# Antibody Fv variants against a DUF2188 domain-containing protein

Target, a DUF2188 domain-containing protein from Pseudomonadaceae: MAELTVRVRCASGGLYVATIPGTKHRATSTQDSRAAARAVARKLYEGAESITATLFSHDGTDVELWHCQVEVE

Starting Fv, with VH and VL each numbered sequentially: VH: QITLKESGPTLVKPTQTLTLTCTFSGFSLDDPFAAVSWIRQPPGKALEWLASIDWKDNKYYNPSLKSRLTVTKDTSKNQVVLTMTNMDPVDTATYYCARPDMGLIDYWGQGTLVTVSS VL: DIQMTQSPSSLSTSVGDRVTITCRASQDIKKRLAWYQQKPGKAPKLLIYDASILLSGVASRFSGSGSGTDFTFTISSLQPEDVATYFCQQYRSYPWTFGQGTKLEIK

Backbone model:
Amino acid sequence: MAELTVRVRCASGGLYVATIPGTKHRATSTQDSRAAARAVARKLYEGAESITATLFSHDGTDVELWHCQVEVE
Amino acid sequence: QITLKESGPTLVKPTQTLTLTCTFSGFSLDDPFAAVSWIRQPPGKALEWLASIDWKDNKYYNPSLKSRLTVTKDTSKNQVVLTMTNMDPVDTATYYCARPDMGLIDYWGQGTLVTVSS
Amino acid sequence: DIQMTQSPSSLSTSVGDRVTITCRASQDIKKRLAWYQQKPGKAPKLLIYDASILLSGVASRFSGSGSGTDFTFTISSLQPEDVATYFCQQYRSYPWTFGQGTKLEIK
């Protein structure tokens, strides 16, 4: 099992943008922050069987921190 | 892979204008929240943030240097240009371009030493 | 402007020792703080962001903690390759500002 922290913020028009610092990976979703976080985690772990994303931190800024747990088979 | 590289003169005389170009790859300034920053480090001293430019063409300048700085971009060429006027020997430093992610800087160029001397 | 005061300015210790470096902000920066490692002639390398989050690929002996104004960077067991200068940076508000650095050496 792998774990990572993902940064997510919402651009105007309701586009959620997820990034993993130190990598080129980014993903977007029009659904919600969790969908964006799961999408970018899957780009880093392409063979993922499941990805669980939990909101880890929201400190009153426009950036959310999501903790992702990734099962790879 | 994300890379950034600074190019421009390494020796500038006092009062002259410095122009540095950052050429980058692995991301685009069309990407939402993408940005490029300029940071300098005088020999043996602390890093100093100079300017940033983002995907919406918003420009941010260090207030202490704002009158001397201009940052522009050419998104199609993956380039950002920094101009700094009225150079002085105290401006001698290594100049970096870098990729911020809302302020934290996860990729840095190799840096270019600019010496300001008669 | 938010001033970042880093201590100590230099530190000489032995391989295997625990290293502690502190960074103090002049205003509340929440957890918007990063730690960088810089070796001579090289650009800084990001180690820790958002006060405590270790960048992927960075050794687990590095850690960070703190919130508000007081922050700590720790190397649990110093290795020879950790000889470098370490900087904190706040990114809570513009202008982004850096600590003066801590030069770490091995006795």

All structures and binding effects described here are predictions, and none rests on a measurement.

## The VH loops and CDR-L2

The first variant is VH F33S + D101Y + Y107N. VH F33 lies against target R9, C10, A11 and V17, VH D101 forms salt bridges with target R7 and R9, and VH Y107 meets target G22 and T23. The predicted interaction loses much of its strength against the parent sequence, here the starting Fv. No reliable pose emerges, and the loss cannot be assigned to one swap.

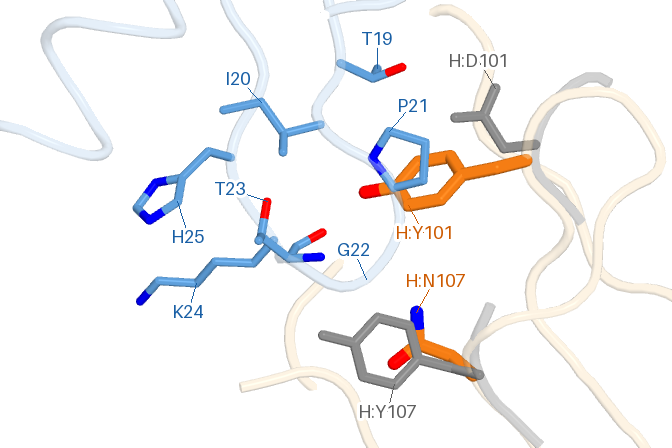
VH D101Y + Y107N overlaid on the parent pose near target T19 to H25, with old side chains gray, new ones orange and target residues blue. The close-ups each come from a single predicted structure, whose polar contacts are dashed; only those that persist from model to model count as bonds in the text.

VH F33I + D101Y + M102K changes two of the same sites along with VH M102, which rests on target R9 and V63. Modelled binding is severely impaired. The placement is uncertain, but removing an acid and adding a lysine plausibly suits this arginine-rich surface poorly.

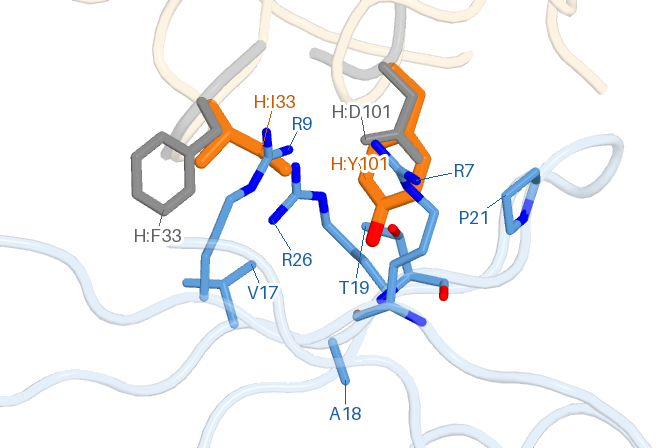
VH F33I + D101Y overlaid on the parent pose near target R7, R9, V17 and R26.

VL L55S shortens a CDR-L2 leucine that sits against the target loop at P21 and G22. The variant is expected to bind about as well as the parent sequence, which is retained. Serine only grazes the loop and VH D106 stops packing against target G22, while VH M102 gains a backbone hydrogen bond to target R7. The leucine contact appears dispensable.

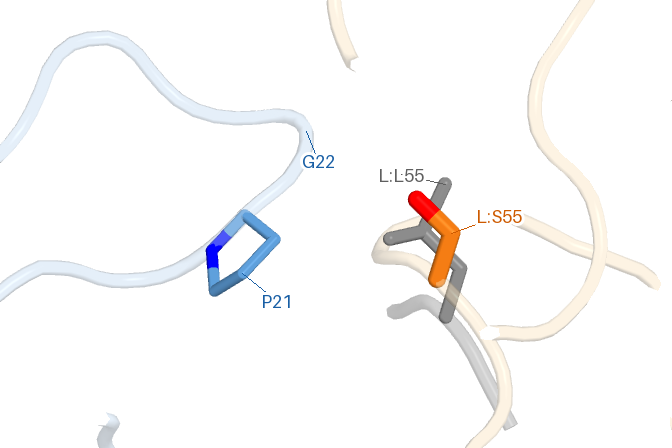
VL L55S beside target P21 and G22.

## Charged and aromatic contacts on both chains

VH D106T + VL Y49T + VL D50Y alters, respectively, a hydrogen bond to the target G22 backbone, a framework contact with target P21 and a salt bridge to target R7. Predicted binding worsens sharply. With no dependable pose, the loss of two acids is only a candidate explanation.

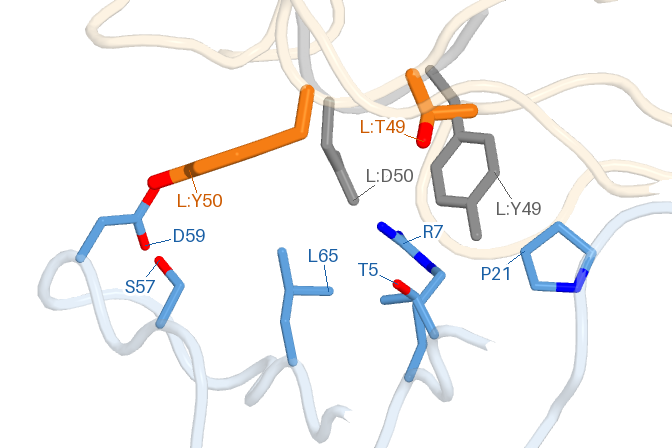
VL Y49T + D50Y superimposed on the parent pose near target R7, P21 and L65.

VH D31E + D101Q lengthens a CDR-H1 acid touching target R26 and neutralizes the CDR-H3 acid paired with target R7 and R9. Following these swaps, computed binding is greatly reduced. The geometry is unresolved. Glutamine cannot form salt bridges, making VH D101Q the likelier cause, although it is not tested alone.

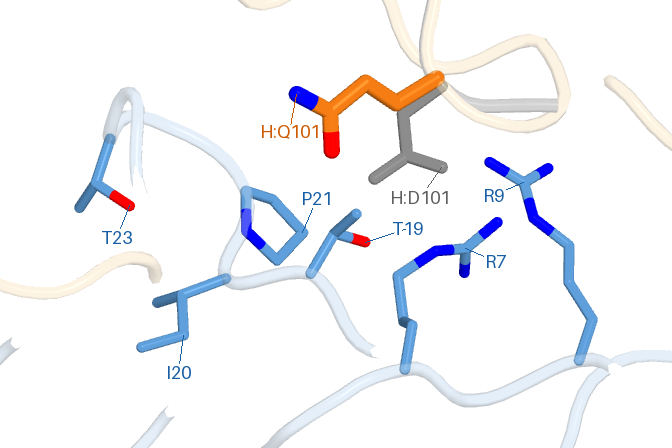
VH D101Q superimposed on the parent pose near target R7, R9 and T19.

VH D31E + VH A34I + VL R32G repeats the swap beside target R26, enlarges an alanine with no stable target contact, and removes an arginine bonded to target D59 and T61. The prediction is poorer binding. The complex is too uncertain for its contacts to explain why.

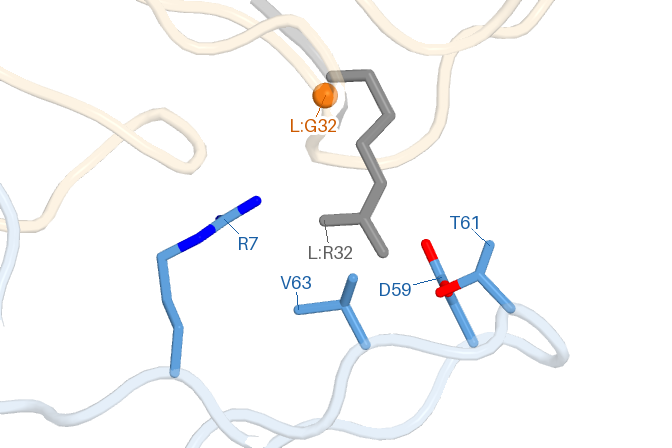
VL R32G near target R7, D59, T61 and V63.

VH R99N + VL R32Y replaces that same CDR-L1 arginine and a CDR-H3 arginine that hydrogen-bonds to the target T23 backbone. The modelled interaction loses strength against the parent sequence. VH N99 makes no lasting contact, and VL Y32 keeps target T61 but forfeits the salt bridge to target D59. New contacts elsewhere, with target K24 and L65, apparently do not compensate.

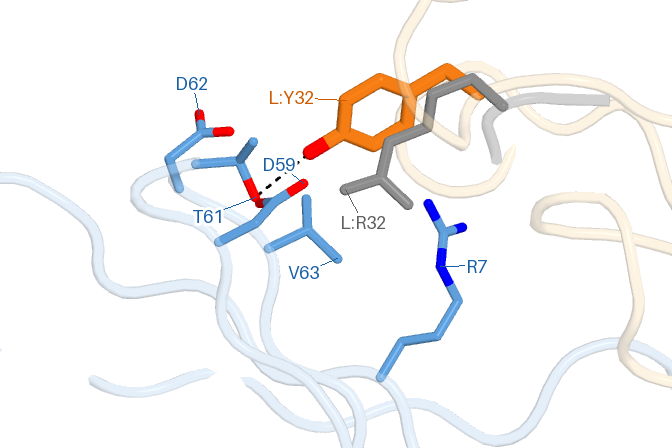
VL R32Y near target R7, D59 and T61.

VH L104F + VL R32S enlarges a leucine lying against target R7 and P21 and shortens the arginine at target D59 and T61. Predicted binding is essentially unaltered, and the parent sequence stays. The phenylalanine keeps both of the leucine's partners, while the serine has none. VL R32 may contribute little overall because it also sits near the like charge of target R7, or the larger ring may offset its loss.

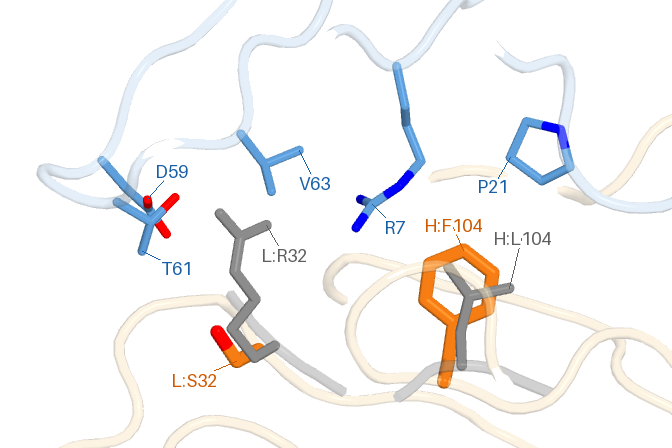
VH L104F + VL R32S with target R7, P21, D59 and T61.

VL K30S + Y49R changes a lysine that only brushes target D59 and the tyrosine against target P21. The variant is expected to bind far less avidly than the parent sequence. No pose is trustworthy, though an arginine here could both give up aromatic packing and repel the nearby target R7.

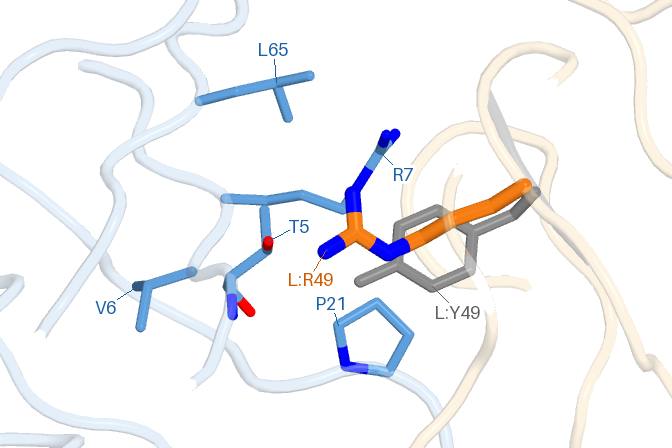
VL Y49R overlaid on the parent pose near target T5, R7 and P21.

VL L55F puts a ring in place of the leucine at target P21 and G22. Computed binding worsens. The ring keeps both contacts, but VL R32 loses its salt bridge to target D59, and VH R99 comes near the like charge of target R26. Since serine is tolerated here, the extra bulk may shift the Fv unfavorably.

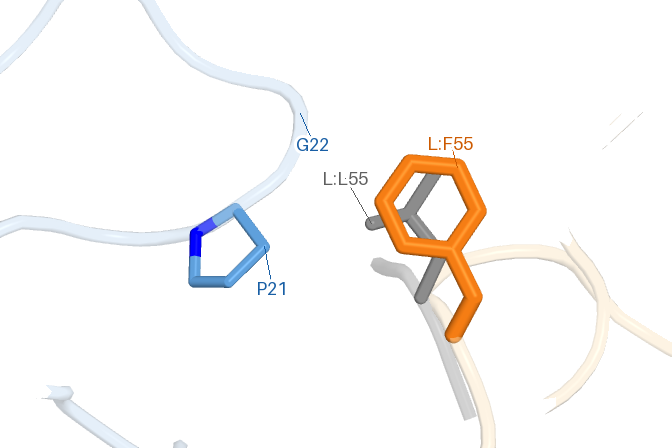
VL L55F beside target P21 and G22.

## CDR-H3 and the surrounding loops

VH D101N + VH M102W + VL D50F removes both acids paired with target R7 and enlarges the methionine on target R9 and V63. With these swaps, predicted binding is greatly reduced. The Fv has no well-defined placement, and either lost charge pairing or crowding could be responsible.

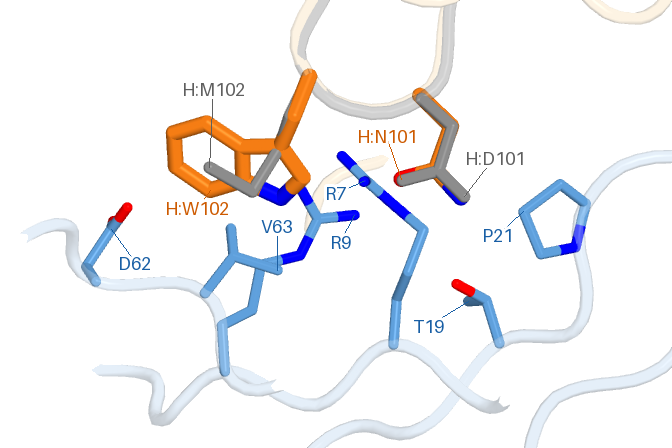
VH D101N + M102W overlaid on the parent pose near target R7, R9 and V63.

VH M102V alone replaces the methionine on target R9 and V63 with a shorter, branched side chain. The prediction is improved binding, and this variant becomes the parent sequence. Valine keeps both contacts, and VH D106 gains packing against target P21. A less flexible side chain may cost less to order, but the contacts offer little explanation.

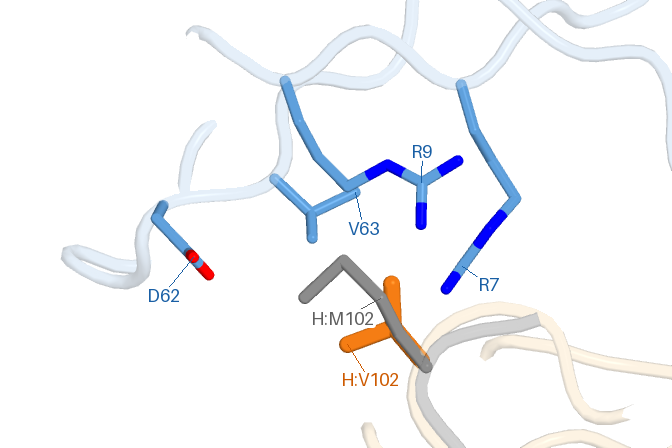
VH M102V among target R7, R9, D62 and V63.

VH A34I + A35G + V102M changes two CDR-H1 alanines with no stable target contact and restores methionine beside target R9 and V63. The modelled interaction gains strength over the parent sequence, and all three swaps are carried forward. VH I34 reaches target R26, while VH M102 now touches target R7, V8, R9, V17 and V63 and makes a backbone hydrogen bond to R7. VH D101 trades its salt bridge with target R7 for one with target R26. The CDR-H1 changes may let methionine seat more fully, although no swap is isolated.

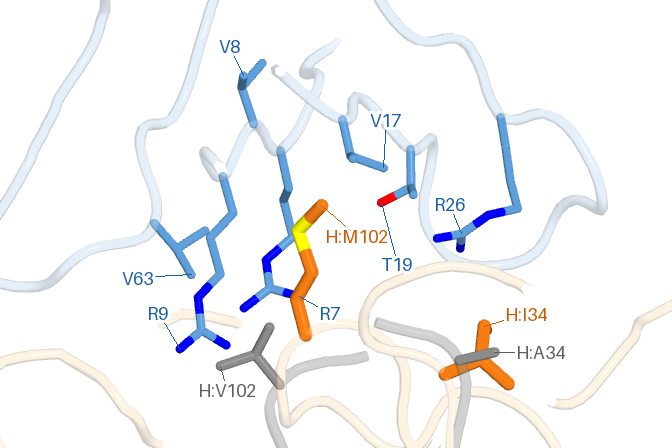
VH A34I + V102M with target R7, V8, R9, V17, R26 and V63.

VH N58Q + VL W96R changes a CDR-H2 and a CDR-L3 residue, neither in steady contact with the target. Modelled binding improves, and both swaps join the parent sequence. Neither new side chain engages the target, and VL K30 loses its packing against target D59. The contacts do not account for the gain, which may be indirect.

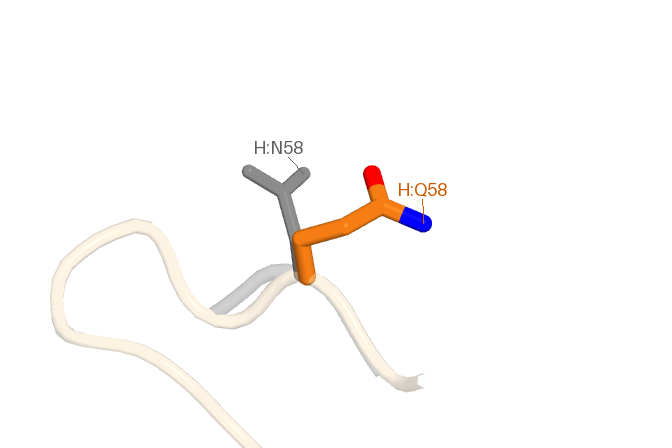
VH N58Q, with no target residue close enough to be drawn.

VH M102E puts an acid in place of the methionine nestled among target R7, V8, R9, V17 and V63. The variant is expected to bind far less avidly than the parent sequence. Glutamate forms a salt bridge with target R9, but loses the packing and lies near the negative charge of target D62. The site seems to prefer nonpolar contact despite its flanking arginines.

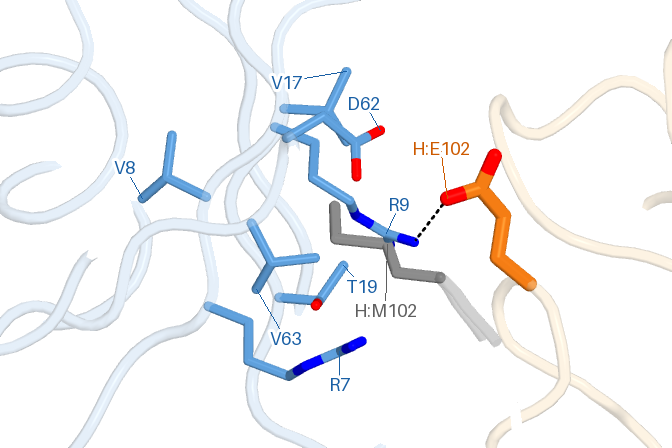
VH M102E among target R7, R9, V17, D62 and V63.

VH P32E + VH P100A + VL D50L replaces a proline touching target V17 and R26, a proline with no stable contact, and the acid paired with target R7. Predicted binding worsens greatly, so the parent sequence is kept. VH E32 gains a salt bridge to target R26 as VH D101 loses its own. VL L50 touches target D59 and L65 but cannot pair with target R7. The net loss of charge pairing may matter, as may looser loops without the prolines.

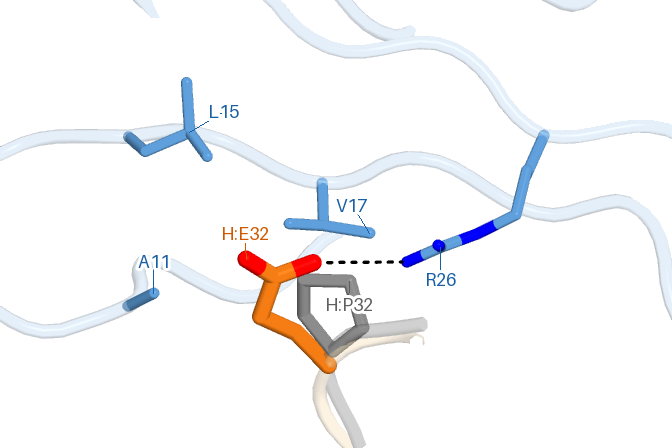
VH P32E near target A11, L15, V17 and R26.

## The interface as a whole

The best design carries VH A34I + A35G + N58Q and VL W96R. It is predicted to bind far better than the starting Fv, and its interface is modelled with confidence.

Its sequence is: VH: QITLKESGPTLVKPTQTLTLTCTFSGFSLDDPFIGVSWIRQPPGKALEWLASIDWKDQKYYNPSLKSRLTVTKDTSKNQVVLTMTNMDPVDTATYYCARPDMGLIDYWGQGTLVTVSS VL: DIQMTQSPSSLSTSVGDRVTITCRASQDIKKRLAWYQQKPGKAPKLLIYDASILLSGVASRFSGSGSGTDFTFTISSLQPEDVATYFCQQYRSYPRTFGQGTKLEIK

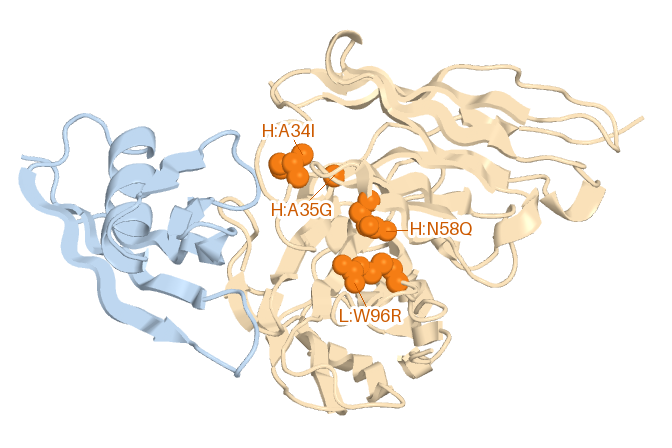
The final complex, with the target pale blue, the Fv pale orange and side chains that differ from the start as orange spheres.

The predictions favor acids facing the target's strand arginines: VH D101 at target R26 and VL D50 at target R7. Every variant lacking either acid fares far worse, though always alongside other swaps. They also favor nonpolar packing across those strands, with VH F33 on target R9 to A11 and V17, VH I34 against target R26, and a hydrophobic residue at VH 102, where the choice between valine and methionine appears to depend on CDR-H1.

Along target P21 to T23, the favored design uses VL Y49 and VH L104 for packing, and VH D106 and Y107 for hydrogen bonds to the target backbone. VL 55 tolerates serine, as does VL 32 when paired with VH L104F. The predictions argue against charge at VH 102, a bulky ring at VL 55 and, less directly, arginine at VL 49 or removal of either central acid.